# Mutating an antibody Fv against a bacterial GCN5-related N-acetyltransferase

The binder covered a patch of helices, loops and a short stretch of strand on a bacterial GCN5-related N-acetyltransferase, a surface that mixed hydrophobic and charged side chains. All structures and binding effects reported here were computed predictions, not measurements.

Target sequence: MYIRIAIDDDLNALATLFDEYRMCLGRESNLKDCKAFIQARLFENDSVIFLAFKSDVPVGFIQLFPSYSTILLKPLWYFDDLFVLEDYRGSGIATALVAKAKELADEAQVVAVRRDNIEGEGFLLI

Starting Fv: VH: QVQLVQSGAEVKKPGASVKVSCKASGYTFTHHIMNWVRQAPGQGLEWMGNIYPGNGKTNYNEKFKNRVTMTRDTSTSTVYMELSSLRSEDTAVYYCARELLLASLYWGQGTLVTVSS VL: DIVMTQSPDSLAVSLGERATINCKSSQSPDDDDDDDLGLTWYQQKPGQPPKLLIYWASSRFSGVPDRFSGSGSGTDFTLTISSLQAEDVAVYYCQNNLNHIGTFGGGTKVEIK

In silico complex, binder last:
């Protein structure tokens, strides 16, 4: 298993994984819109996506959105979307995705947090 | 582990209908598209259609759309394929296959349907 | 309404030699960025269901030997077996599943010469 930042060449992998994710949430398959959404995110560089592979099969992702913490006076990444293909769950892939995101965020001097777990940051969910 | 177990072989007369079942286990039934593929003796694979068990939406091969019906029962995690107005050329092995990454990864064992007078 | 055409219908190749199988889609080339996503290659041996080899035109599935590779884009796709082994004797199928219309090619029987 290995994890890396997604790049433009990963468009097919991401579009398909996003489609699987949405189906697991009860949405119909819509590969065209998934591809367009991902293409826009990669082009605009307005999210950070880590992609997990097992035996060279793309099996999961975590998407983080760049933001800022006024309390910490620092940039941060927070994530709403974490997904592992059902057939590959139960082997620590989700945990590894979160750990890799935090590791690379630390190297970039950015805080990576789960959105609903930002303690003392004054973050309000509506 | 993912398993797809199909109903047993059937012998039918021309003009009859057949309903093949495919019972799924080892995964969340409503989250994955199920395809139906047939193979006549000595012939290639022929895609018949699919169903999304989450809402029952189907896509049918135009060749079959007037004769095929695909349904599911979420309480038993089972998909069904019914083919009506059978002809001798409908003699084939019928497979269910669960989709992953737009590819058919998990296949049932196949169901032989023989149409003869 | 896509037609997938495989060639050749059968192929005899010596052990250790290269086998090349072609698959051509009838779909318009105006859809050039999306064609690869639905393109899949399968191997089928007698009495067995098909086995997934290549997905997204060129991605090898888990456990598939390195000698299998897929290439191509647009309407023209190729499966290559770089060094044929005895266990590779089978029928090979391409499929296009773009837009969930899963049309198969006619198949290519690969045999040892």

Binder residues are marked HC (heavy chain) or LC (light chain) and numbered sequentially along each chain, not by an antibody scheme. Unmarked residues belong to the target. Each step was made on, and compared with, the best design so far.

## HC Y106R

The first step, HC Y106R, hurt predicted binding. The CDR-H3 tyrosine had packed against D87, whereas arginine found no stable partner despite its complementary charge. Packing of HC L100 on L85 and LC W56 on N12 also disappeared. The starting design was retained.

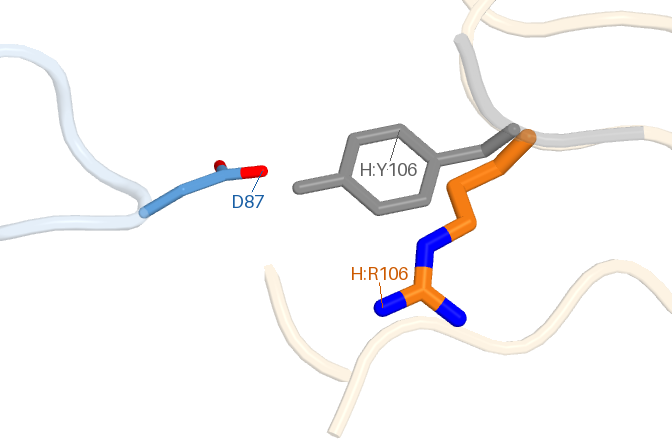
HC Y106R near D87, with the old side chain gray, the new one orange and target residues blue. Here and below, any dashes link polar atoms that lie close in one sampled model; only those that persist from model to model count as bonds in the text.

## HC N55D

The HC N55D variant roughly matched the starting design in predicted affinity and was not adopted. The CDR-H2 asparagine had hydrogen-bonded to E28, while aspartate, which lacks the amide donor, made no lasting contact. That bond therefore appeared dispensable.

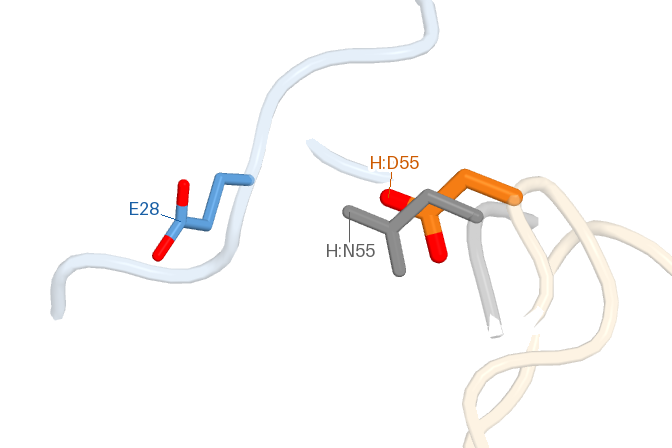
HC N55D and target residue E28.

## LC L37I

With LC L37I, expected affinity fell sharply, and the mutation was discarded. The CDR-L1 leucine had rested against N12 and L31, but the variant could not be placed reliably. Isoleucine is similarly hydrophobic and branches closer to the backbone, suggesting that shape mattered here.

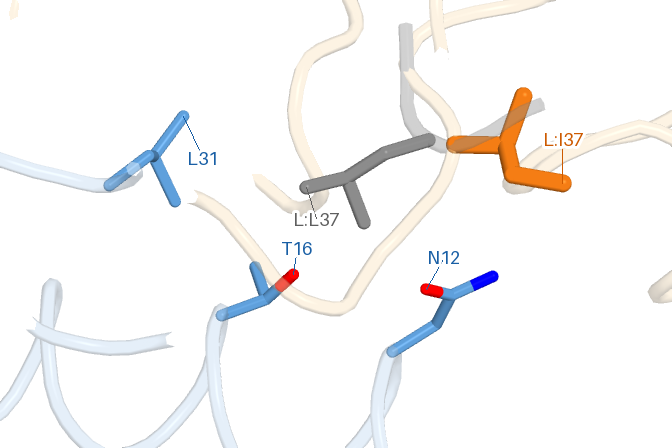
LC L37I overlaid on the earlier design's pose, with N12, T16 and L31.

## HC Y27L

The model estimated that HC Y27L greatly diminished binding, so tyrosine was kept. This CDR-H1 residue had only grazed E86, and the variant's binding mode was uncertain. So slight a contact did not explain the loss; the ring may have supported the loop's conformation.

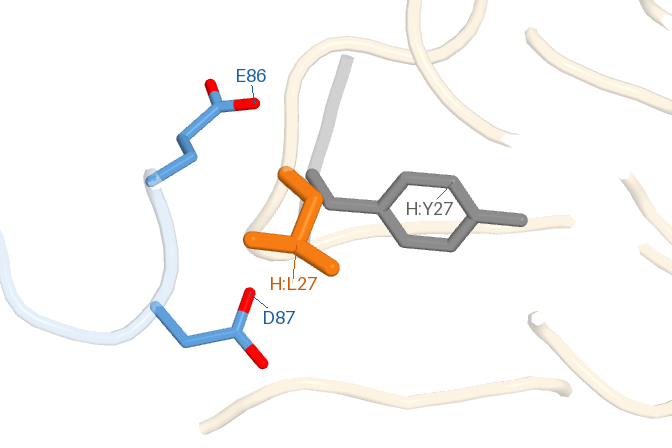
HC Y27L with E86 and D87.

## HC L102N

Introducing HC L102N brought a steep decline in predicted binding, and it was set aside. The CDR-H3 leucine had packed against L31, while the variant yielded no dependable model of the complex. A polar amide was probably a poor partner for that hydrophobic side chain.

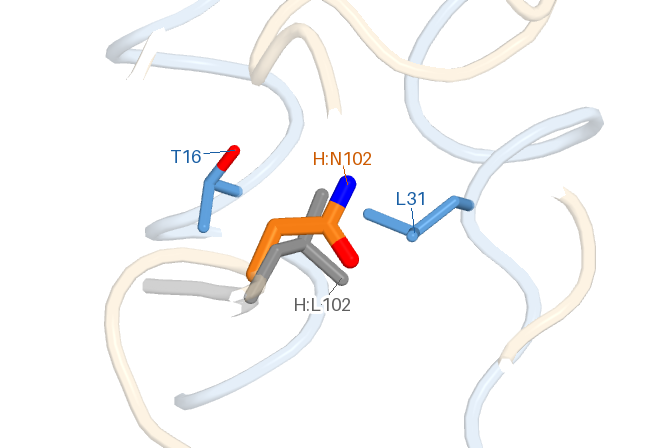
HC L102N superimposed on the earlier design's pose, with T16 and L31.

## HC Y52H

The computed effect of HC Y52H on binding was about neutral, leaving the starting design in place. The CDR-H2 tyrosine had packed on M23 and hydrogen-bonded to its backbone; histidine preserved only the packing. The HC N55 bond to E28 and the HC L102 contact with L31 also lapsed. A ring against M23 apparently mattered more than the hydrogen bond.

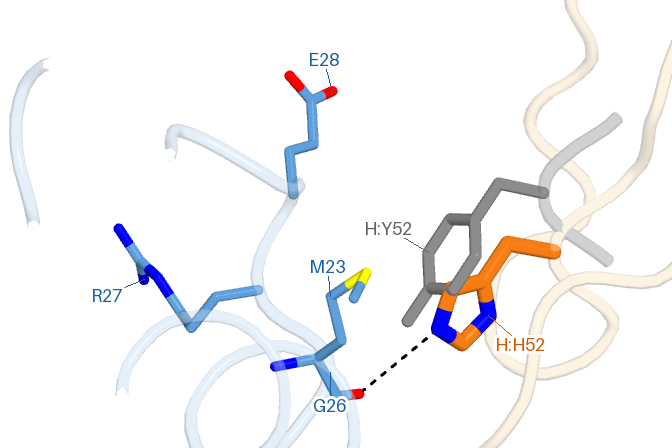
HC Y52H with M23, G26, R27 and E28.

## HC Y106K

The next step, HC Y106K, weakened predicted binding and was not kept. Lysine replaced the ring that had lain against D87, and no trustworthy pose emerged. Together with the arginine result, this suggested that a flexible cation could not substitute for aromatic packing here.

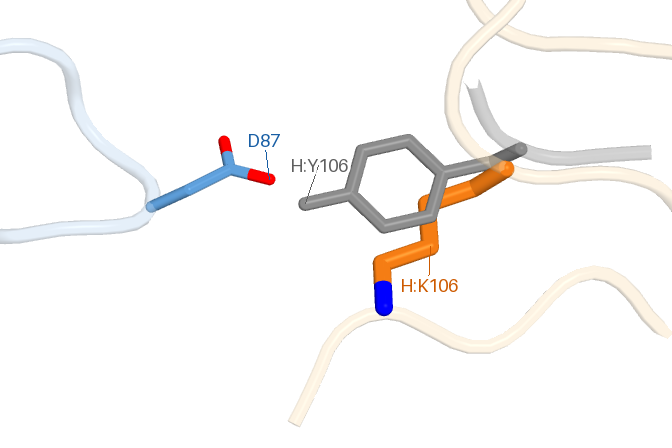
HC Y106K and target residue D87.

## HC H31W

The HC H31W variant rose in predicted affinity and became the best design so far. The CDR-H1 histidine had packed on C24 and hydrogen-bonded to its backbone. Tryptophan preserved both interactions and also lay against E86 and R89, while HC L100 gained packing on D87. The larger indole, which still offers an NH donor, probably helped by bridging the helix at C24 and the neighboring loop.

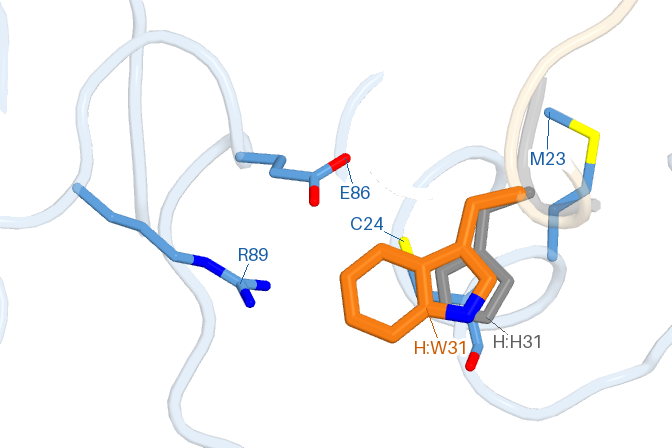
HC H31W with M23, C24, E86 and R89.

## HC R98Y

With HC R98Y added to the HC H31W design, expected affinity dropped heavily, so arginine stayed. It had formed a salt bridge from CDR-H3 to D87, and the tyrosine variant could not be docked with confidence. Loss of the charge pair was a plausible cause.

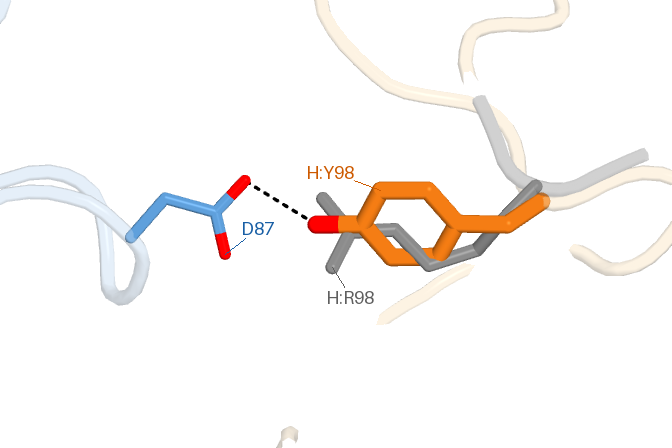
HC R98Y and target residue D87.

## HC Y27L on the HC H31W design

In this background, the model estimated that HC Y27L again severely reduced binding, and it was rejected. The tyrosine's contact with E86 had been marginal, and the variant once more lacked a reliable pose. The repeat was consistent with a structural role for the ring.

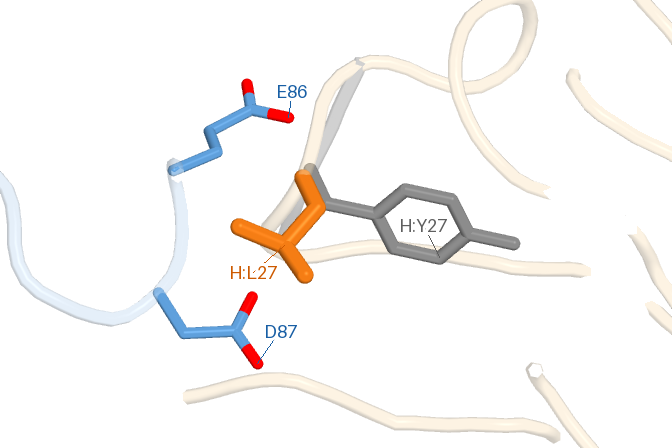
HC Y27L with target residues E86 and D87.

## HC H32N

Introducing HC H32N produced a large fall in predicted binding, and histidine was retained. This CDR-H1 residue had hydrogen-bonded to E86, whereas asparagine bonded to E20 instead. HC L100 also lost its packing on L85 and D87. The new bond evidently did not compensate for the loosened hold on that target loop.

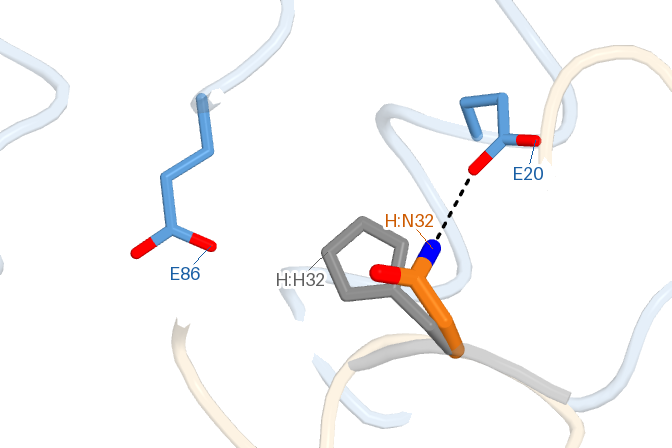
HC H32N with E20 and E86.

## HC L100V

The modeled effect of HC L100V on binding was negative, and it was not carried forward. The CDR-H3 leucine had packed against L85 and D87, but valine merely brushed E20 and D87. Although still hydrophobic, it was probably too short to reach L85.

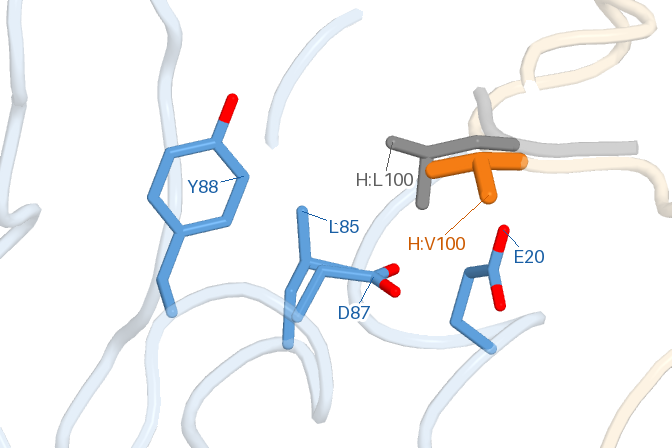
HC L100V with E20, L85, D87 and Y88.

## HC Y52W

The following step, HC Y52W, helped predicted binding and joined HC H31W in the best design so far. Tryptophan gave up the tyrosine's hydrogen bond to the M23 backbone, but kept the packing on M23 and spread across G26, R27 and E28. As histidine had also lost that bond with little effect, ring area seemed the more useful property here.

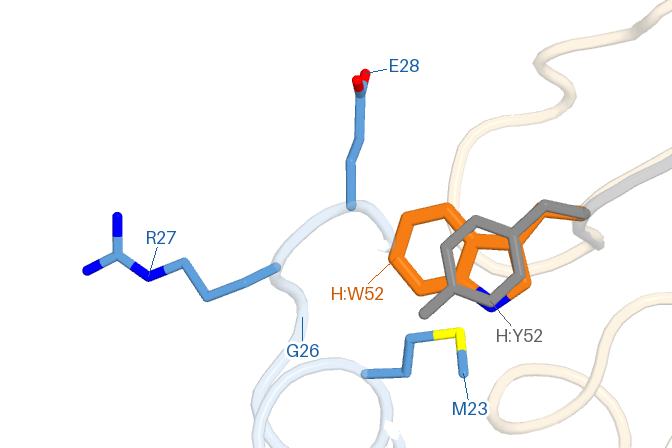
HC Y52W with M23, G26, R27 and E28.

## HC R98G

The HC R98G variant fell far below the double-tryptophan design in predicted affinity and was dropped. Glycine removed the side chain that had paired with D87, and the pose became uncertain. Similar losses with bulky tyrosine and tiny glycine pointed to the salt bridge, although arginine may also have stabilized CDR-H3.

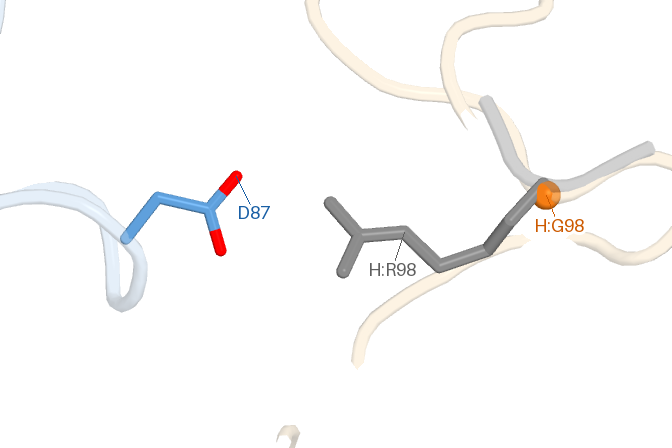
HC R98G and target residue D87.

## HC L100A

With HC L100A, expected affinity decreased greatly, so leucine remained. Alanine traded packing on L85 and D87 for glancing contact with E20 and D87, and the adjacent HC L101 lost its packing on T16 and L85. The decline from leucine through valine to alanine suggested that this position needed hydrophobic bulk and reach.

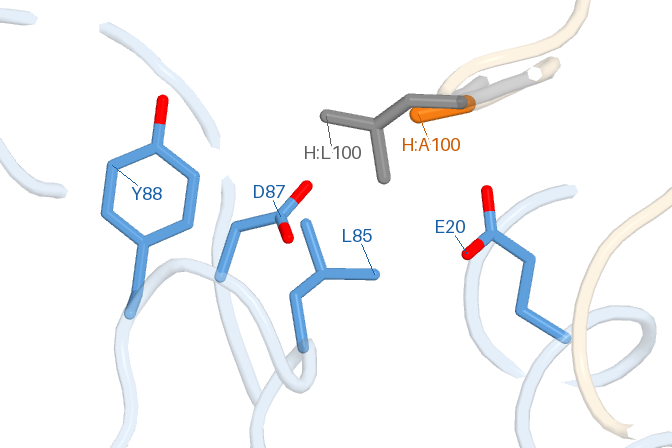
HC L100A with E20, L85, D87 and Y88.

## The final design

The best design overall carried HC H31W and HC Y52W. It was predicted to bind far better than the starting Fv, although confidence in its modeled interface was only moderate.

Final Fv: VH: QVQLVQSGAEVKKPGASVKVSCKASGYTFTWHIMNWVRQAPGQGLEWMGNIWPGNGKTNYNEKFKNRVTMTRDTSTSTVYMELSSLRSEDTAVYYCARELLLASLYWGQGTLVTVSS VL: DIVMTQSPDSLAVSLGERATINCKSSQSPDDDDDDDLGLTWYQQKPGQPPKLLIYWASSRFSGVPDRFSGSGSGTDFTLTISSLQAEDVAVYYCQNNLNHIGTFGGGTKVEIK

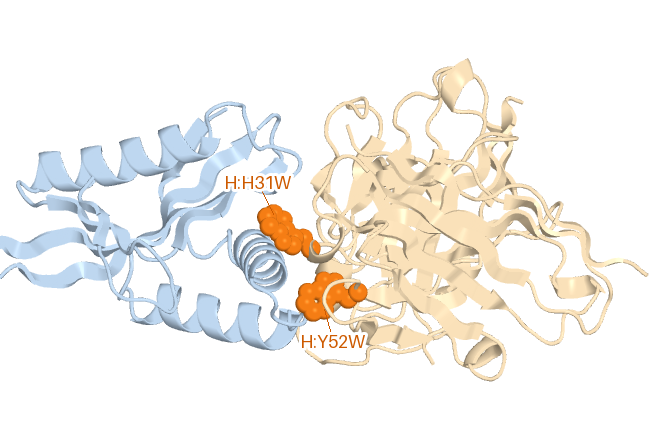
The final complex, with the target pale blue, the binder pale orange and the HC H31W and HC Y52W side chains as orange spheres.

## What the target wanted from a binder

The predictions favored broad aromatic side chains around the M23 and C24 end of the helix: HC W31 reaching from C24 to E86 and R89, and HC W52 covering M23 and the G26–E28 loop. At the acidic loop, they favored HC H32 bonded to E86, HC R98 paired with D87, and HC Y106 lying against D87. Leucine was preferred at HC 100 against L85, and at HC 102 and LC 37 against L31. Tyrosine was preferred at HC 27 despite minimal target contact.

HC T28, I33, K57 and L101 and LC D34, W56 and H100 also contacted the target in the final model but were not varied. The side-chain hydrogen bonds at HC 52 and HC 55 appeared expendable. The predictions argued against shortening, rebranching or adding polarity to the tested leucines, removing the arginine at HC 98, placing asparagine at HC 32, or exchanging the HC Y106 ring for a positive charge simply because an acid lay nearby.